Designing a minibinder against MraZ

The site considered here on MraZ, a transcriptional regulator from Cyclonatronum, mixes nonpolar, polar and charged side chains across a surface made mostly of helices and loops. A binder has to cover the nonpolar parts while compensating any polar groups that it cuts off from water. All structures and outcomes below are computed predictions, plausible but never checked by measurement.

Target sequence: MASFKGEYENAIDNKGRVCFPAKLRKVVTPEFQDQYVIVIATDPCLYVYPLDHWEEVRTKLSGLNSFNKTASLLKRKLLRNSVDVTLDKQNRVAFSPRQMAHAGLQDKAVFIGCDDRIEIWSPEYLEQADAEFTDEMFAASFEALLGSDPHLTNNHDD

Starting binder, 65 residues: DDDDFDFDLDEFEELLEYIEENPSRFNYPKVAARAARMLERGARKNGVDPDDPRVRRVLDRLRAA

Modelled complex:
Amino acid sequence: MASFKGEYENAIDNKGRVCFPAKLRKVVTPEFQDQYVIVIATDPCLYVYPLDHWEEVRTKLSGLNSFNKTASLLKRKLLRNSVDVTLDKQNRVAFSPRQMAHAGLQDKAVFIGCDDRIEIWSPEYLEQADAEFTDEMFAASFEALLGSDPHLTNNHDD
Amino acid sequence: DDDDFDFDLDEFEELLEYIEENPSRFNYPKVAARAARMLERGARKNGVDPDDPRVRRVLDRLRAA
């Protein structure tokens, strides 16, 4: 399963299309490099899954207890906000008006690899989100969640 | 290509409703200005009266951002 990382910024054209960064696209299994699912997230961004990653999300959703009301509501909301897309011959993705409005997209889109998915942010909303997670909070979270792993910390490894 | 951003009446209605239900997402002037331009274009393309009270109310809110 591909793992996404890095940050890439591309211009959105006047038809609402943006080039999908090649460094993210080429990590995807060849059969699915042009086939994705875009999800309108609860965060002010878009989540993007290659179609094969999306099938794993669907499998997990199908495994949820059908008698659980919260699981049913989650599944409905997630699927209602999801759209299949195919990149065009210039490897561009086209956003719907609702997707652009939700993520605050105007003239630039920032693609961020987030391990099992890609996130698409406007620069303005990304700046807001980054301001909410300070360097102090990052350091504290790193120590709390990962601090016992000597491969991830440099504290006195000698 | 040349044409062809299709912004049909269903998409226009969905955008309008989304903006009405999520006002805090449009507090940034650039985001609000973009949304206003999209609504104006969508209204024109689909024959929606730009002076329709609902459309005008939403546009006024976006322009005040």

Each variant is made from the reference, meaning the best design so far, and compared with it. Target residues are always marked as MraZ's or the target's, and all others belong to the binder. The first reference is the starting design, which cannot be placed reliably on MraZ.

The first variant combines F7Y, in the binder's N-terminal loop, with E14Y in helix 1. Neither original residue has dependable contacts. The pair underperforms in silico and is dropped. Its placement is also uncertain, so contacts cannot explain the decline.

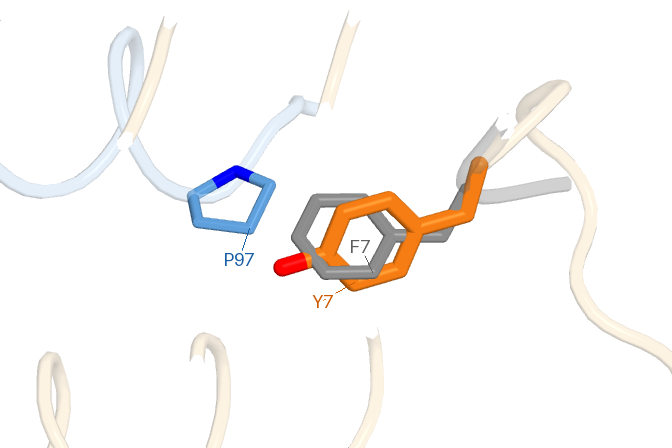
F7Y near target P97, with the old side chain in gray, the new one in orange and target residues in blue. These views use one predicted model apiece and draw its polar contacts as dashes; the description keeps to bonds found in a majority of the models.

The next variant alters three loop aromatics with no established partners: F5Y and F7Y each add a hydroxyl, and Y28F removes one. The combination is predicted to be tolerated, without gain. No clear binding mode emerges, and the reference stays.

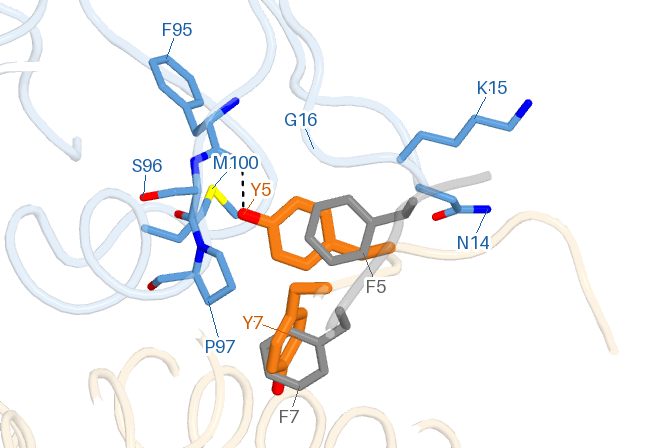
F5Y and F7Y with target N14, K15, G16, F95, S96, P97 and M100.

Another variant makes F5Y and F7Y while leaving Y28 alone. It is about level with the starting design in silico and is not kept. Making both rings more polar does not suffice to settle the binder on MraZ.

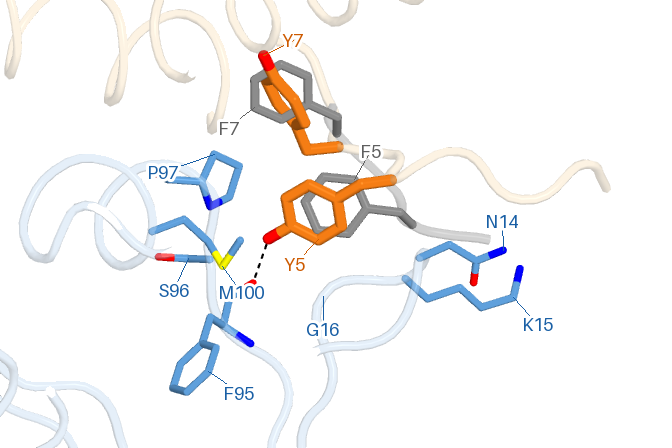
F5Y and F7Y beside target N14 to G16, F95 to P97, and M100.

Y28F is then made alone, taking the hydroxyl from a loop residue whose contacts are unknown. The substitution is predicted to be damaging and is discarded. There is no trustworthy complex from which to read a cause.

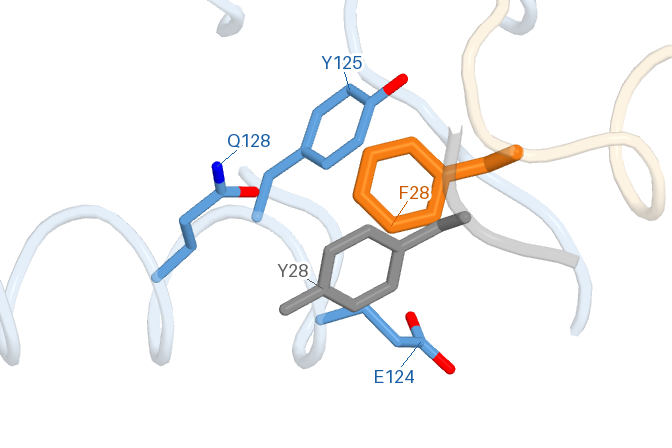
Y28F with target E124, Y125 and Q128.

F7Y is likewise isolated in the still unplaced starting design. It is predicted to be tolerated but brings no benefit. The binder's position remains unresolved, and the reference is unchanged.

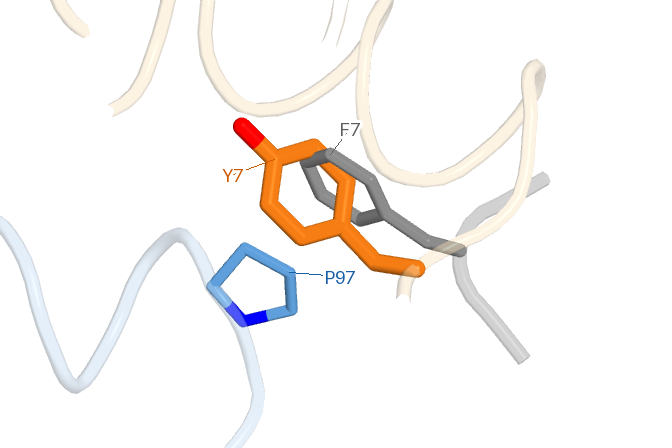
F7Y beside target P97.

The following variant joins F5Y in the loop, E14Y in helix 1 and R34S in helix 3, all at positions without known contacts. It outperforms the starting design in silico and becomes the reference. The binder now has a defined pose. Y5 lies against target A94, F95 and S96 and hydrogen bonds to the backbone of that alanine, Y14 rests on target R98, and S34 meets target Q106. The tyrosines may supply useful packing surface, and serine may fit where a long arginine would not, but no single substitution can be given the credit.

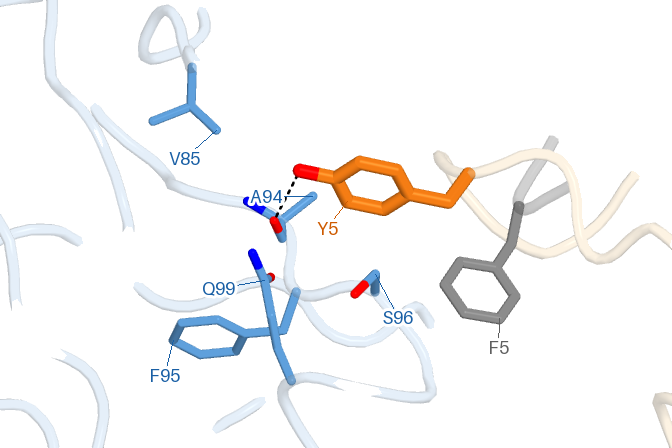
F5Y with target V85, A94, F95, S96 and Q99.

F7Y is made again in this background, where F7 sits against target P97. This time it is predicted to be advantageous, and it is carried forward. Y7 keeps the proline contact, while V31 loses touch with target Q106. Aromatic rings commonly stack well on proline, but both residues offer such a ring, so the contacts leave the gain unexplained.

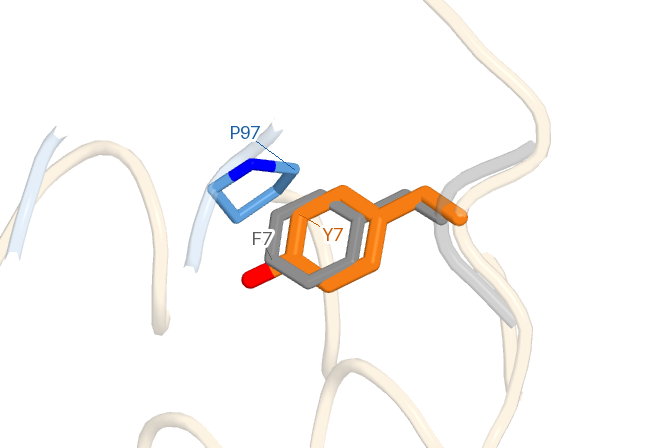
F7Y and the ring of target P97.

E11I and R25K come next. In helix 1, E11 lies against target P97 and R98, forming a salt bridge with the arginine and a hydrogen bond to its backbone. In helix 2, R25 contacts target P44 and Y125, hydrogen bonds to the backbone of target H102, and bonds through its own backbone to target Y125. The variant underperforms severely in silico and is rejected. It no longer has a reliable pose. Isoleucine cannot form the salt bridge, and lysine keeps arginine's charge without its flat guanidinium group, so either change could be responsible.

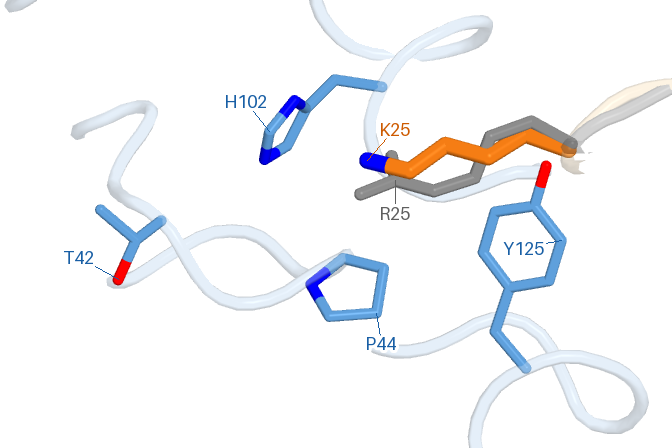
R25K with target T42, P44, H102 and Y125.

In another pairing, F26L changes a helix 2 residue that only grazes target A101, and K30R changes a helix 3 residue that touches target Q106 and forms a salt bridge with target D107. Together they are predicted to be highly damaging, and neither is kept. The binder's placement becomes uncertain. F26 might support the binder's own fold, or arginine might suit the salt bridge geometry less well than lysine; this variant cannot separate the two.

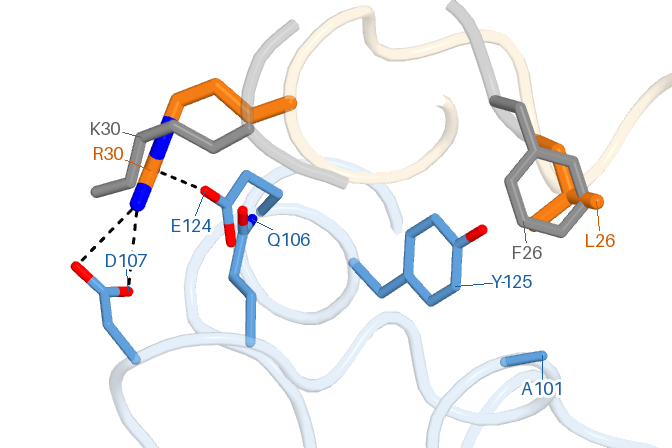
K30R and F26L with target A101, Q106, D107, E124 and Y125.

Y28F returns, now that Y28 lies against target E124 and Y125 and hydrogen bonds to target Q128. The variant outperforms the reference in silico and replaces it. F28 touches the same residues without the hydrogen bond. In this pose the hydroxyl may not repay the cost of shedding its water. The same substitution is unfavorable in the starting design, so its value appears to depend on the surrounding interface.

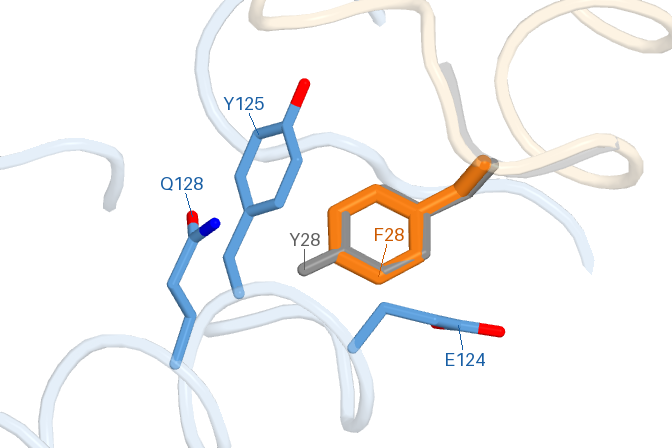
Y28F beside target E124, Y125 and Q128.

L15V and Y18H both put smaller side chains on helix 1. L15 makes only glancing contact with target P97 and A101, and Y18 rests on target A101 and H102. The pair is predicted to be advantageous, and both substitutions are retained. V15 nestles against target P97, R98 and A101. H18 keeps the tyrosine's partners and adds a hydrogen bond to the backbone of target A101, while V31 gains contact with target E124. Smaller residues may let the helix seat more closely, although their separate contributions are unknown.

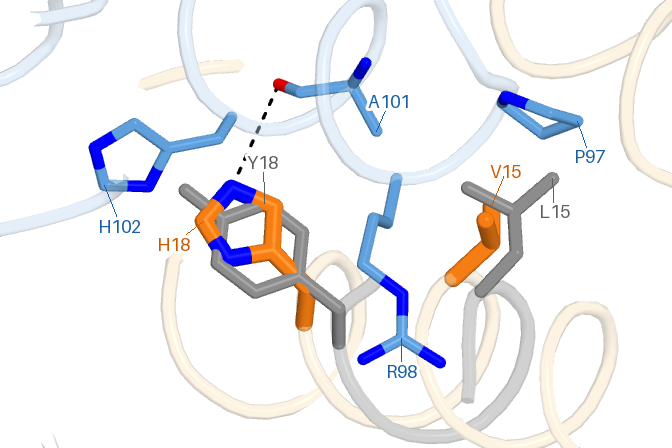
Y18H and L15V with target P97, R98, A101 and H102.

R25F is then combined with V31A. At this stage R25 contacts target P44 and Y125 and keeps its backbone hydrogen bond to the latter, while V31, in helix 3, touches target G104, Q106 and E124. In silico the variant underperforms by a wide margin, and it is set aside. No dependable pose remains. Losing the arginine's charge, the valine's packing surface, or both could account for this.

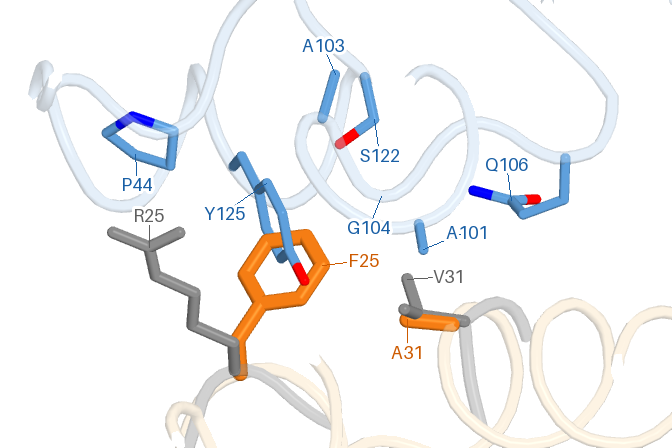
R25F and V31A with target P44, A101, A103, G104, Q106, S122 and Y125.

E11W and R25H replace the glutamate paired with target R98 and the arginine lying on target P44 and Y125. They are predicted to be strongly damaging, so the reference stands. Again the binder cannot be placed with confidence. Tryptophan is bulky and uncharged, and histidine is shorter than arginine and mostly neutral, so neither is likely to reproduce the original interactions.

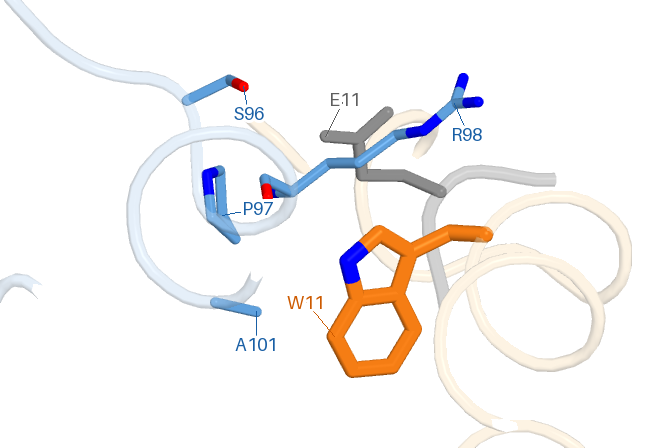
E11W with target S96, P97, R98 and A101.

D4R reverses the charge of a loop residue that just brushes target K15. The substitution is predicted to be tolerated, with no real change, and is not adopted. R4 makes only marginal contact with target T86, which suggests that this position is too peripheral for its charge to matter much.

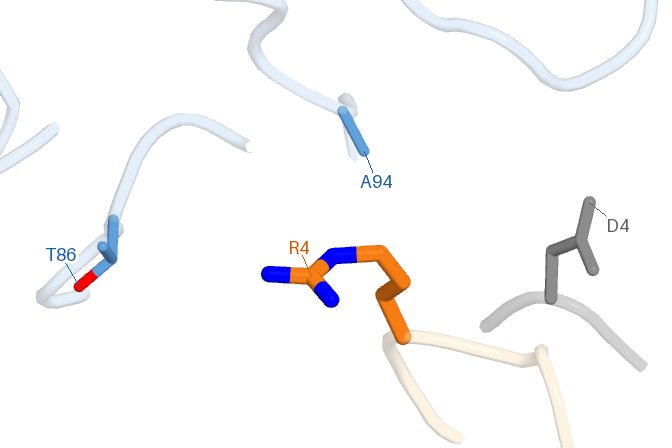
D4R with target T86 and A94.

Y14Q puts an amide in place of the helix 1 ring that rests on target R98. It greatly underperforms in silico and is not kept. Q14 still touches that arginine and even hydrogen bonds to it, and Y5 gains contact with target G16, but E11 loses its salt bridge. The ring may hold target R98 in position for E11, perhaps through a cation–π interaction that an amide cannot supply.

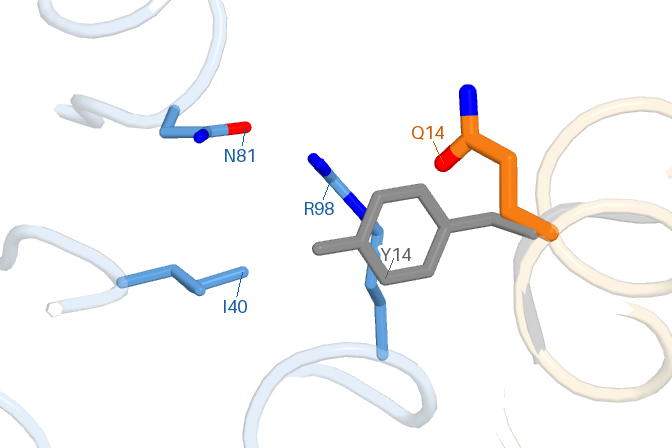
Y14Q with target I40, N81 and R98.

Y14D exchanges the same ring for a short acidic side chain beside target R98. The predicted effect is severely damaging, and the tyrosine stays. D14 scarcely reaches the arginine, and E11 loses its salt bridge, hydrogen bond and packing with that residue. New contacts of Y5 with target G16, H18 with target R98 and F26 with target A101 do not compensate. As with glutamine, removing the ring seems to disturb the neighboring interactions, despite aspartate's complementary charge.

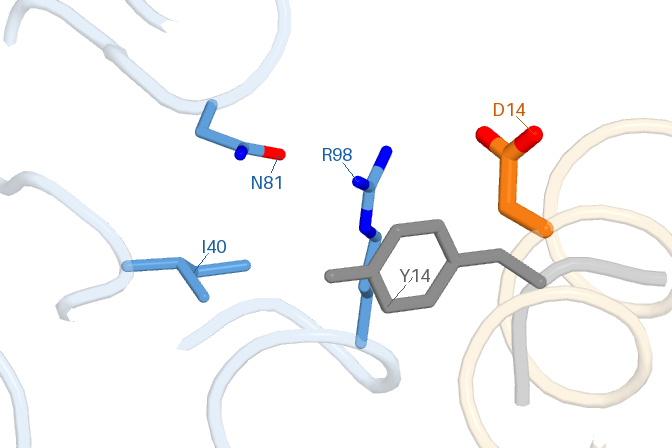
Y14D with target I40, N81 and R98.

The best design overall carries F5Y, F7Y, E14Y, L15V, Y18H, Y28F and R34S. It far outperforms the starting design in silico, and its interface is predicted with confidence.

Final binder: DDDDYDYDLDEFEYVLEHIEENPSRFNFPKVAASAARMLERGARKNGVDPDDPRVRRVLDRLRAA

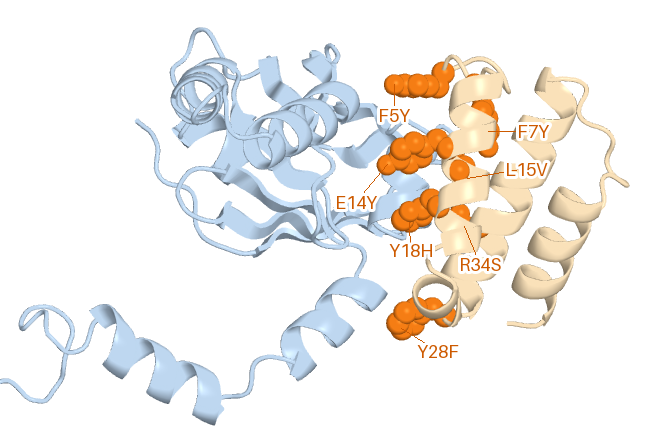
The whole final complex, with MraZ in pale blue, the binder in pale orange and side chains that differ from the start as orange spheres.

The predictions favor a binder that surrounds target P97 and R98. Tyrosines at positions 5 and 7 cover the proline, together with M38, which also touches target M100. The arginine is met by glutamate at 11 and tyrosine at 14, and single substitutions give clear support for keeping that ring. A compact valine at 15 and a hydrogen-bonding histidine at 18 extend the interface to target A101 and H102. Beyond them, the favored design has arginine at 25 and phenylalanine at 28 against target Y125, lysine at 30 paired with target D107, and the small V31 and S34 beside target Q106.

The predictions argue against trading Y14 for glutamine or aspartate, even where a new hydrogen bond or charge pair looks attractive. They also disfavor the tested changes of R25 together with E11 or V31, and of F26 together with K30, although the blame within each pair is unresolved. Even exchanges between lysine and arginine should not be assumed safe on this surface.